The starting design is a helical minibinder of 81 residues that lays its third helix across a mostly helical patch of holo-[acyl-carrier-protein] synthase from Bacillota. Binding was never measured: every structure and outcome here is a computed prediction.

Target sequence: MIEGIGLDIIELRRIDRLRKKQTRFAERILTERELEIFNDLSDRRQTEFLAGRFAVKEAFSKAKGTGIGKDLSFTDIEVLRAETGQPTITLPLDYQSSSFVSISHSEDYAVAQVVLMKKIEN

Starting binder: MTEEENVEKLLKKYQKRANKMLKKADDYTEEEAKEAFLDIKDELAKEMRANPDKYGGSENLVYIEAKLYQIYDMIIEKIRQ

A model of the two together, with the target as the first chain:
């Protein structure tokens, strides 16, 4: 049973401009593990990665119905790629096995969709 | 005014508030400074989210917050001296 759906789109040039105007911008969005990946990328790949992660985390917050705020920060959400290359939510742990993530980008935009499923405990 | 100009104006407004805290850092305990700074962040987020046509999305909020944290770090450093 679907609990929520979220979608977000962001211009790469917006993310690029902001991350270059404030050097701590990326660390406000990315977890430590995501930062390790980010730091090993070329400049263009860094903007794409950051924009993609921003879009997923926004989409996640929309799917939850809360938005980013006092109870949910960007760094509370972690997205890592599985062995298959598929992006997966690894934080919060409650959603690790009950969410689906899709990220796509063009030259100019990153877009992400998140589907949250009801957690069924036995 | 453009979104970018509005965001920079809002940044200056909240930087002014944070700098007033810095000038009076000796009047705060570390916990009081944290609480006051969290109040500033909450007011900023509410103002931006109430006016999305003016301030755009959360990427601009993150940008302003990152700038404010630089001042907050200076406040905490001054208190710890």
């Amino acid at each position: 049973m679907i609990e929520g759906i979220g979608l977000d789109i962001i211009e790469l040039r917006r993310i690029d401009r902001l991350r270059k105007k404030q050097t701590r911008f990326a660390e406000r969005i990315l977890t430590e593990r995501e930062l390790e990946i980010f730091n090993d990328l070329s400049d263009r790949r860094q903007t794409e990665f950051l924009a993609g992660r921003f879009a997923v985390k926004e989409a996640f917050s929309k799917a939850k119905g809360t938005g980013i705020g006092k109870d949910l920060s960007f760094t509370d959400i972690e997205v890592l790629r599985a062995e298959t290359g598929q992006p997966t939510i690894t934080l919060p742990l409650d959603y690790q096995s009950s969410s689906f993530v899709s990220i796509s980008h063009s030259e100019d935009y990153a877009v992400a969709q998140v589907v949250l499923m009801k957690k069924i405990e036995n | 005014m453009t979104e970018e100009e509005n965001v920079e104006k809002l940044l200056k407004k909240y930087q002014k508030r944070a700098n007033k805290m810095l000038k009076k850092a000796d009047d705060y305990t570390e916990e009081e400074a944290k609480e006051a700074f969290l109040d500033i962040k909450d007011e900023l987020a509410k103002e931006m989210r109430a006016n999305p046509d003016k301030y755009g999305g959360s990427e601009n909020l993150v940008y302003i917050e990152a700038k404010l944290y630089q001042i907050y770090d200076m406040i905490i450093e001054k208190i710890r001296q």

At the center, binder Val62 rests on target Phe25, Ile29 and Phe74, while binder Tyr63 lies among target Leu18, Lys21, Gln22 and Phe25. Salt bridges surround this pair: binder Glu3 and Glu59 reach target Arg14, binder Glu4 and Glu8 reach target Lys21, and binder Asp73 reaches target Arg24. Each step makes substitutions in the baseline, the best binder so far, and is judged against it.

## Step 1: Y63Q and D73N

Y63Q replaces the ring lying against target Leu18 and Phe25, and D73N neutralizes the partner of target Arg24. The modelled interaction gets much weaker, and the binder has no reliable placement. Lost packing and lost charge could both contribute.

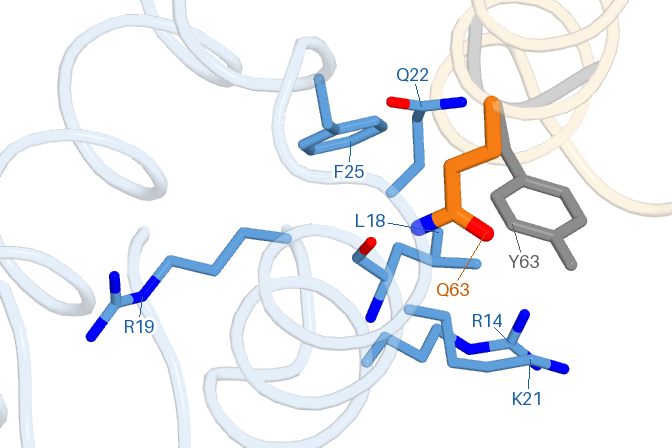
Y63Q overlaid on the earlier pose near target Leu18, Lys21, Gln22 and Phe25, with the old side chain gray, the new one orange and target residues blue. The close-ups each come from a single predicted structure, whose polar contacts are dashed; the text follows the consensus of the predictions, so the two can differ.

## Step 2: Y63L and A66W

Binder Tyr63 becomes leucine, and binder Ala66, which touches target Gln22, becomes tryptophan. The calculation strongly disfavors the pair and settles on no clear pose. Leucine may fill the ring's space poorly, or tryptophan may be too large for a close approach.

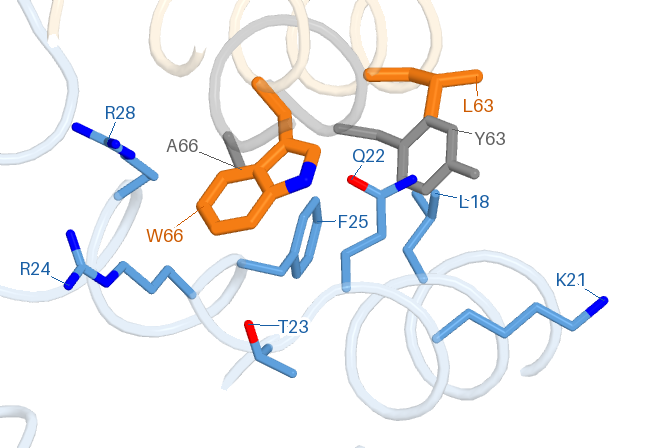
A66W and Y63L with target Leu18, Gln22, Phe25 and Arg28.

## Step 3: Q70E and D73E

Binder Gln70 hydrogen-bonds to target Gln22, and binder Asp73 pairs with target Arg24. Both become glutamate. The predicted effect is positive, and both substitutions enter the baseline. The partners stay the same, so the contacts alone do not explain the gain. Extra negative charge and a longer reach at position 73 plausibly suit this basic edge of the target.

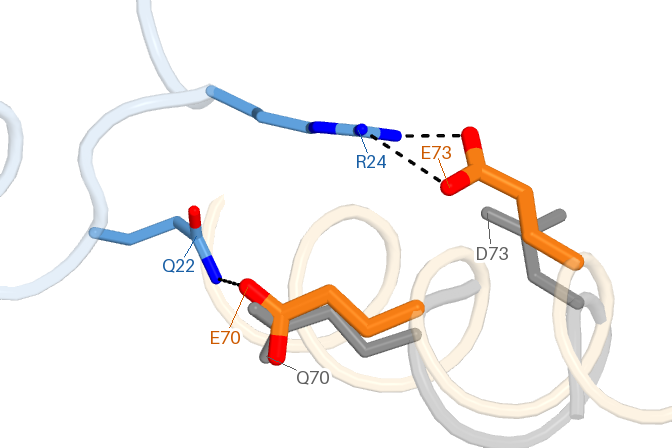
Q70E and D73E with target Gln22 and Arg24.

## Step 4: Y63D and E70N

Y63D puts an acid where the ring meets target Leu18 and Phe25, while E70N shortens and neutralizes the partner of target Gln22. The predicted effect is strongly negative, leaving no trustworthy pose. Stripping water from a carboxylate against nonpolar side chains is expensive, which is probably part of the cost.

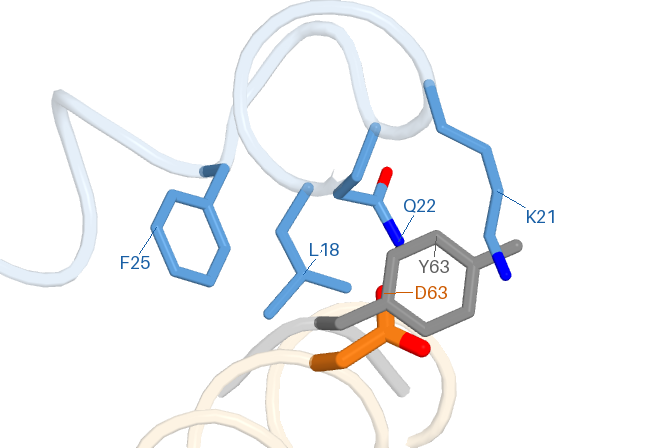
Y63D with target Leu18, Lys21, Gln22 and Phe25.

## Step 5: V62D and Y63H

Binder Val62, now against target Phe25, Arg28, Ile29 and Phe74, becomes aspartate, and its neighbor Tyr63 becomes histidine. The modelled interaction is far weaker. There is no dependable pose to inspect, but a charge and a smaller, more polar ring both seem poor matches for this greasy surface.

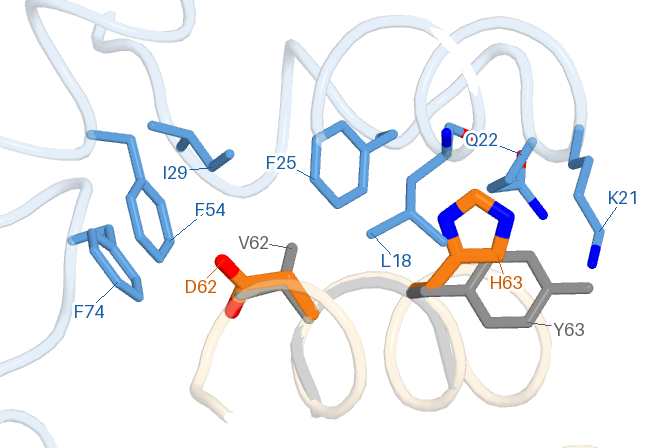
V62D and Y63H overlaid on the earlier pose near target Leu18, Phe25, Ile29 and Phe74.

## Step 6: Y63G and Y69F

Y63G removes the side chain covering target Leu18 and Phe25, and Y69F takes the hydroxyl from the ring on target Arg28. This is heavily disfavored by the calculation, and the docking becomes uncertain. Glycine is the likelier cause, since it sacrifices both packing and helix stability.

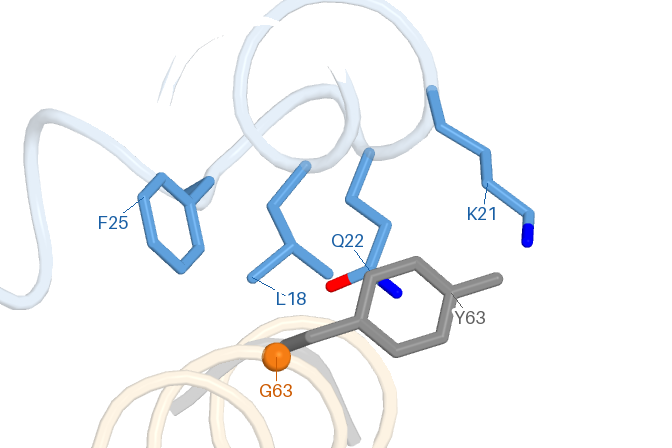
Y63G with target Leu18, Lys21, Gln22 and Phe25.

## Step 7: V62I and E73D

V62I adds a carbon beside target Phe25, Ile29 and Phe74, and E73D shortens the acid paired with target Arg24. The modelled interaction gets much weaker. Yet the isoleucine keeps valine's contacts and adds target Phe54, and the salt bridge survives. The contacts offer no explanation, though subtle crowding is possible.

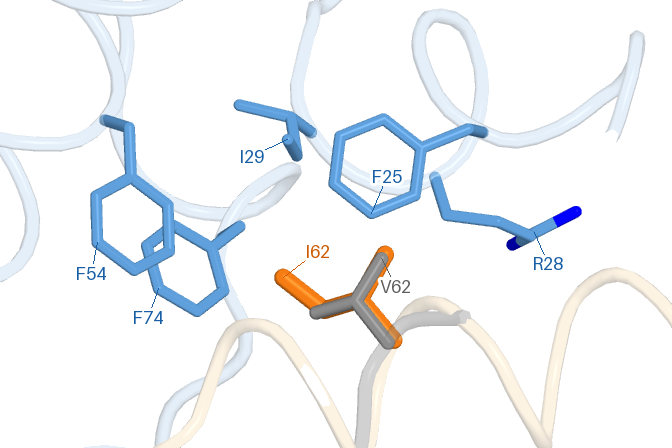
V62I with target Phe25, Arg28, Ile29, Phe54 and Phe74.

## Step 8: R17K and K67H

Binder Arg17, with no steady target contact, becomes lysine. Binder Lys67, which leans on target Gln22 and hydrogen-bonds to the backbone of target Lys21, becomes histidine. The modelled interaction gets stronger, and both substitutions are carried forward.

The histidine both packs against target Gln22 and hydrogen-bonds to it. Binder Glu70 gives up its own bond to that residue and rests on target Arg24, while binder Lys41 no longer sits near the like charge of target Arg28. A compact polar ring may suit this spot better than a flexible cation, although its effect is not separated from R17K.

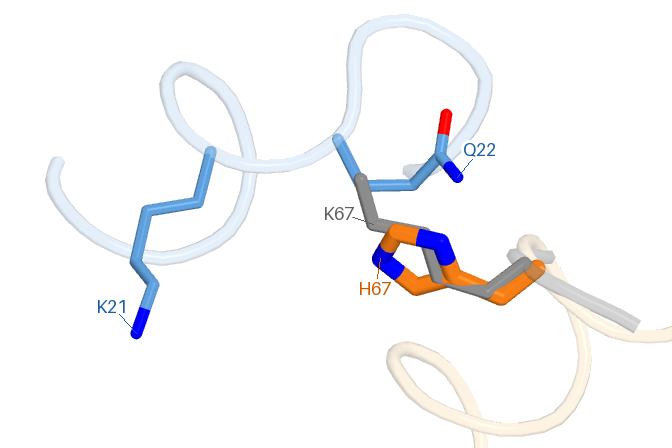
K67H with target Lys21 and Gln22.

## Step 9: E3L and E70N

E3L removes a salt bridge to target Arg14, and E70N replaces the acid lying on target Arg24. The predicted effect is sharply negative. The leucine finds no lasting partner, while the asparagine hydrogen-bonds to target Arg24. That neutral bond probably cannot make up for the lost charge.

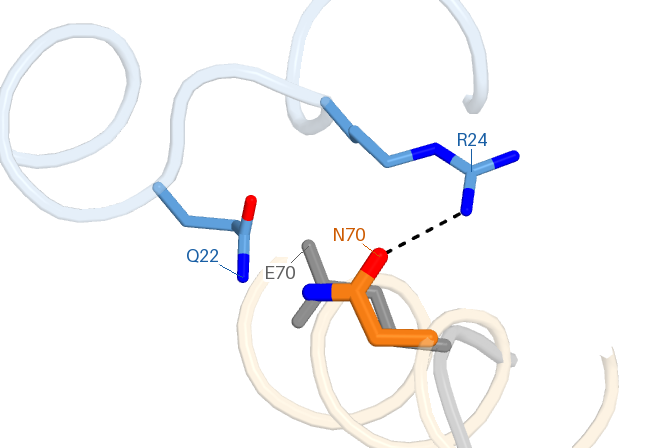
E70N with target Gln22 and Arg24.

## Step 10: S58H and E73D

Binder Ser58, hydrogen-bonded to target Glu58, becomes histidine, and E73D again shortens the partner of target Arg24. The calculation strongly disfavors them. The histidine presses against target Asp8 and Glu58 without the hydrogen bond, the aspartate only grazes target Arg24 and Arg28, and binder Ala66 leaves target Arg28. The larger ring may be shifting the helix.

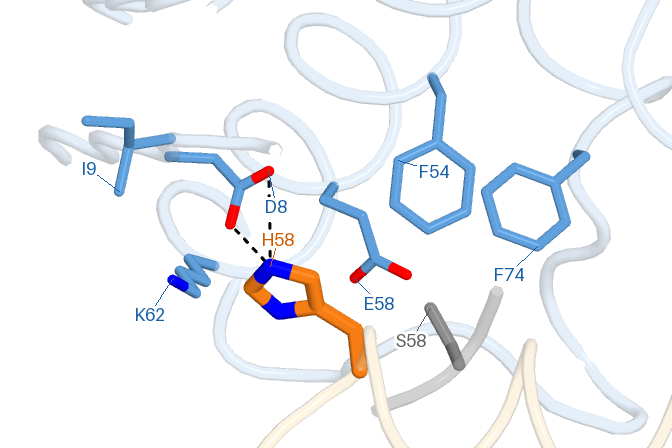
S58H with target Asp8, Phe54, Glu58 and Phe74.

## Step 11: N60Y and E73D

Binder Asn60, just brushing target Arg14 and Leu18, becomes tyrosine, together with E73D opposite target Arg24. The predicted effect is about neutral, so the baseline stays. The tyrosine packs against both of asparagine's neighbors and hydrogen-bonds to target Arg14. The aspartate keeps its salt bridge, but binder Glu4 loses its own, so gains and losses may cancel. Unless the tyrosine masks a cost, E73D is tolerable, which points toward V62I and S58H in steps 7 and 10.

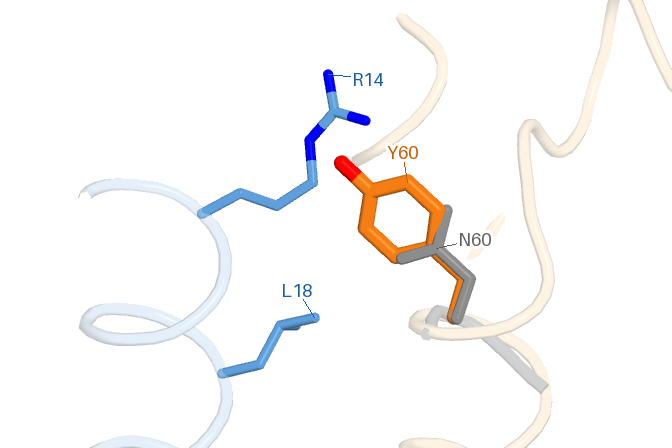
N60Y with target Arg14 and Leu18.

## Step 12: E4W and H67S

E4W replaces an acid paired with target Lys21, and H67S removes the ring on target Gln22. The modelled interaction hardly changes, and neither is kept. Tryptophan lies on target Leu18 and Lys21, serine retains the hydrogen bond to target Gln22, and binder Glu8 loses its salt bridge. New packing may offset the lost ion pairs.

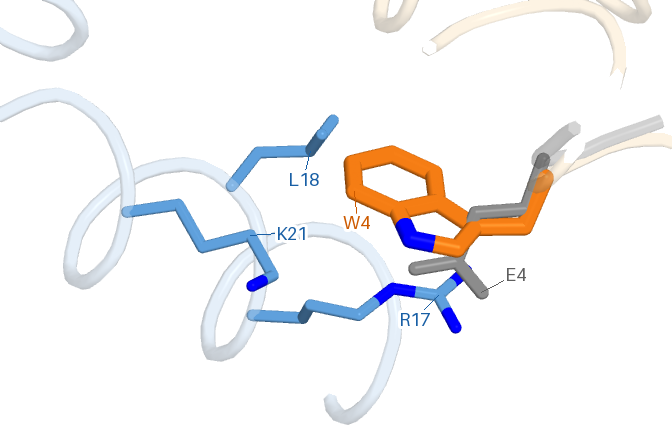
E4W with target Arg17, Leu18 and Lys21.

## Step 13: E4Y and D42Y

Tyrosines replace binder Glu4, the partner of target Lys21, and binder Asp42, which has no regular contact. The calculation is essentially indifferent, and the baseline stands. Binder Tyr4 rests on target Arg17, while binder Tyr42 remains unengaged. Position 4 again seems able to trade charge for packing.

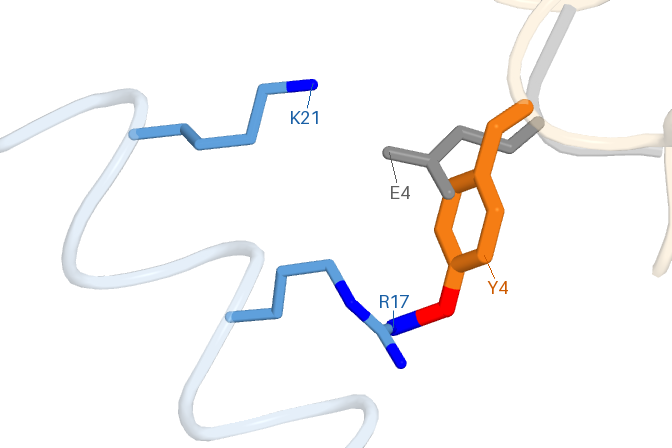
E4Y with target Arg17 and Lys21.

## Step 14: V62Y and Y63W

Both central binder residues, which share target Phe25, are enlarged by V62Y and Y63W. The modelled interaction becomes far weaker. Tryptophan keeps the old ring's contacts and hydrogen-bonds to the backbone of target Leu18, whereas the new tyrosine loses target Phe25 and reaches target Ile68. The extra bulk probably spoils the central fit, despite new polar contacts elsewhere.

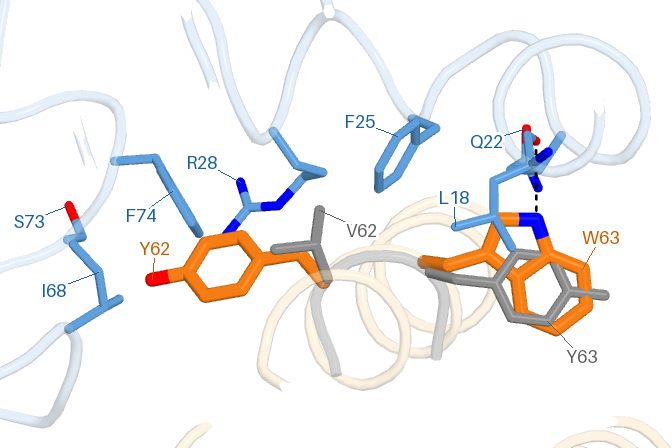
V62Y and Y63W with target Leu18, Phe25, Ile68 and Phe74.

## Step 15: E4R and E70R

Arginines replace the acids facing target Lys21 and Arg24. The predicted effect is strongly negative, and no convincing pose emerges. Repulsion is the natural reading, since both substitutions bring positive charge to a basic surface.

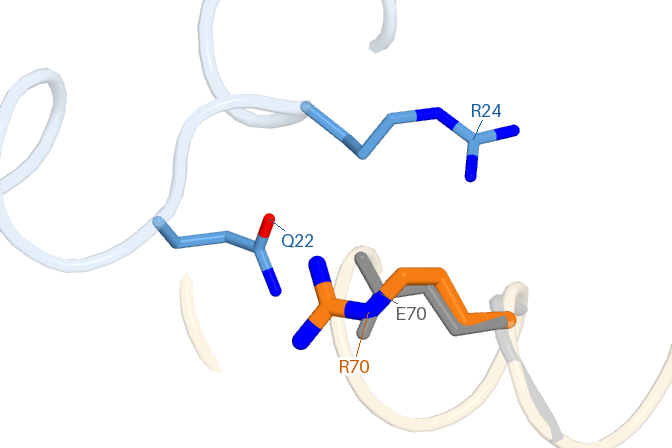
E70R overlaid on the earlier pose near target Gln22 and Arg24.

## Step 16: V62R and A66I

V62R puts a long cation at the contact with target Phe25, Ile29 and Phe74. A66I enlarges the residue now tucked against target Gln22, Arg24 and Arg28. The calculation heavily disfavors the variant and cannot place it securely. Buried charge, crowding or both may be responsible.

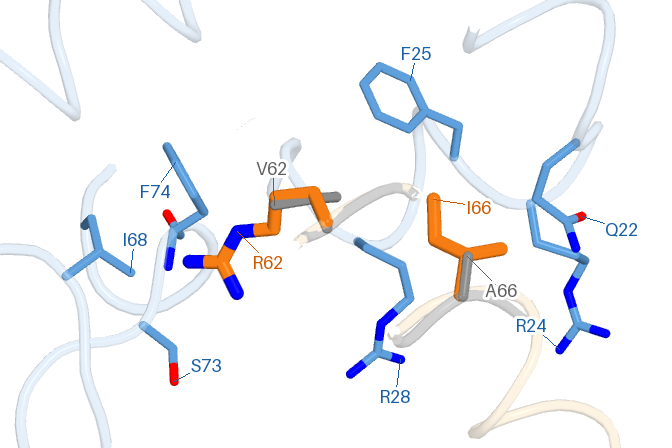
V62R and A66I overlaid on the earlier pose near target Gln22, Phe25, Arg28 and Phe74.

## Step 17: S58G and A66L

S58G removes the serine side chain at target Glu58, and A66L adds bulk against target Gln22, Arg24 and Arg28. The modelled interaction weakens greatly. Glycine bonds to target Glu58 through its backbone and leucine adds target Phe25, but binder Val62 loses target Ile29 and the salt bridges to target Lys21 disappear. Such scattered changes suggest that the whole binder sits differently.

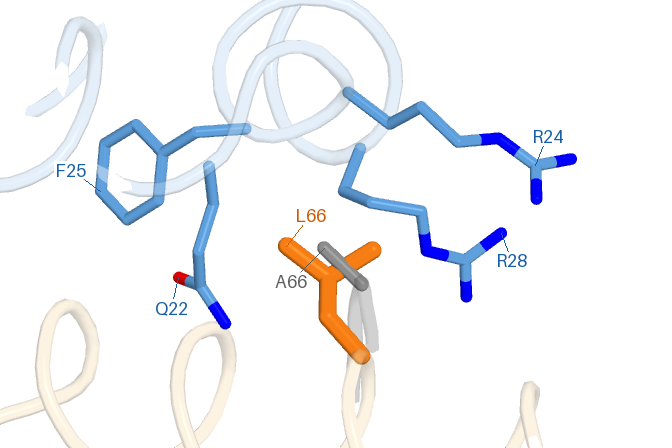
A66L with target Gln22, Arg24, Phe25 and Arg28.

## Step 18: N60W and Y69Q

Binder Asn60, at the fringe of target Arg14 and Leu18, becomes tryptophan, and binder Tyr69, on target Arg28, becomes glutamine. The predicted effect is negative. Tryptophan packs against target Leu18, but glutamine scarcely reaches target Arg24 and Arg28. An aromatic face is a good partner for arginine, and its loss may outweigh the new packing.

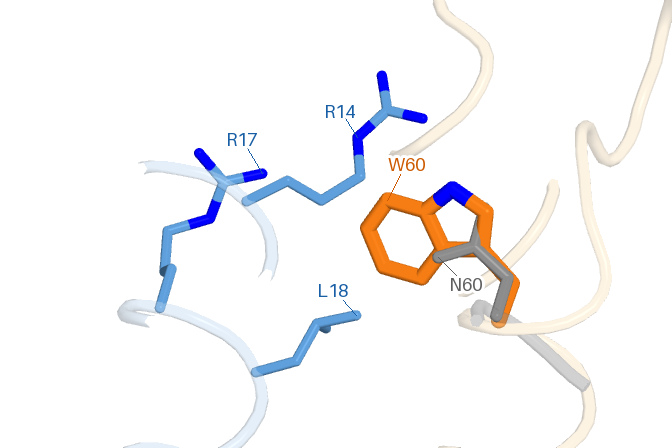
N60W with target Arg14, Arg17 and Leu18.

## Step 19: S58R and Y69N

S58R lengthens the partner of target Glu58, and Y69N removes the ring from target Arg28. The pair is disfavored by the calculation. The new arginine forms a salt bridge with target Glu58, packs against target Ile68 and Phe74, and bonds to that isoleucine's backbone, while asparagine hardly meets target Arg28. As in step 18, losing binder Tyr69 is a plausible cause, though it is not isolated.

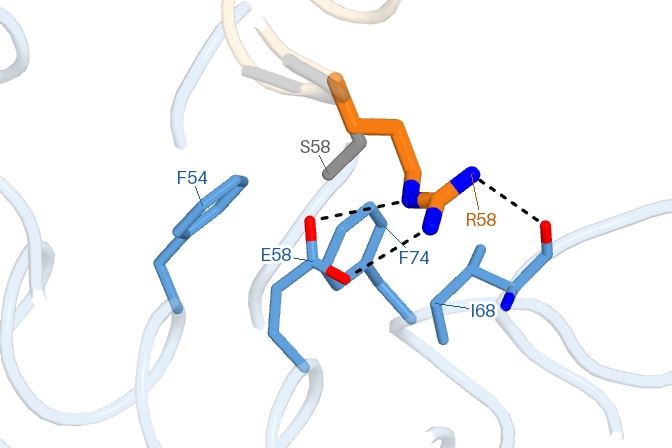
S58R with target Phe54, Glu58, Ile68 and Phe74.

## The final design

The best design is the baseline from step 8, carrying R17K, K67H, Q70E and D73E. Its modelled interaction is much stronger than that of the start, and its interface is predicted with confidence.

Final binder: MTEEENVEKLLKKYQKKANKMLKKADDYTEEEAKEAFLDIKDELAKEMRANPDKYGGSENLVYIEAHLYEIYEMIIEKIRQ

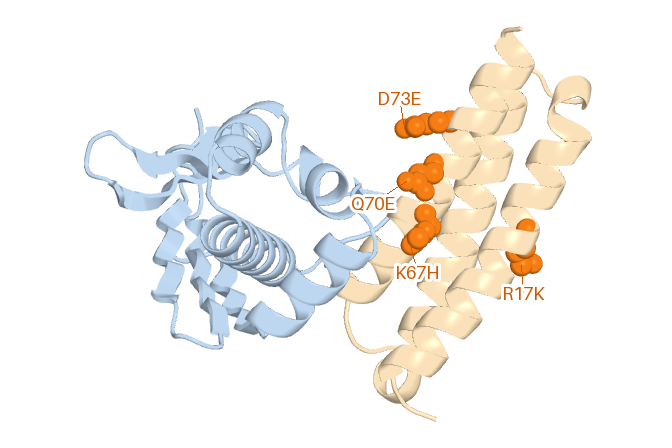
The final complex, with the target pale blue, the binder pale orange and the side chains from R17K, K67H, Q70E and D73E as orange spheres.

## What this target wants

The predictions favor a helix with a closely fitted hydrophobic center: valine at binder position 62 against target Phe25, Ile29 and Phe74, tyrosine at 63 over target Leu18 and Phe25, and a small alanine at 66. Every variant altering one of these fares far worse. On the flanks, the favored design keeps serine at binder position 58 for target Glu58 and an aromatic ring at 69 for target Arg28. Because substitutions come in pairs, these individual preferences are inferences.

Around the center, the calculation favors acids facing the target's basic residues: binder Glu3 and Glu59 at target Arg14, binder Glu4 and Glu8 at target Lys21, and binder Glu70 and Glu73 at target Arg24. Binder position 67 appears to suit a compact hydrogen-bonding partner for target Gln22. There is some latitude at the edge, where aromatics at binder position 4 or tyrosine at 60 occur in variants with little predicted change.

The predictions argue against charge, cavities or extra bulk in the center, and against neutralizing or reversing several rim acids at once. Added contacts alone are a poor guide, since several variants gain them and are still disfavored.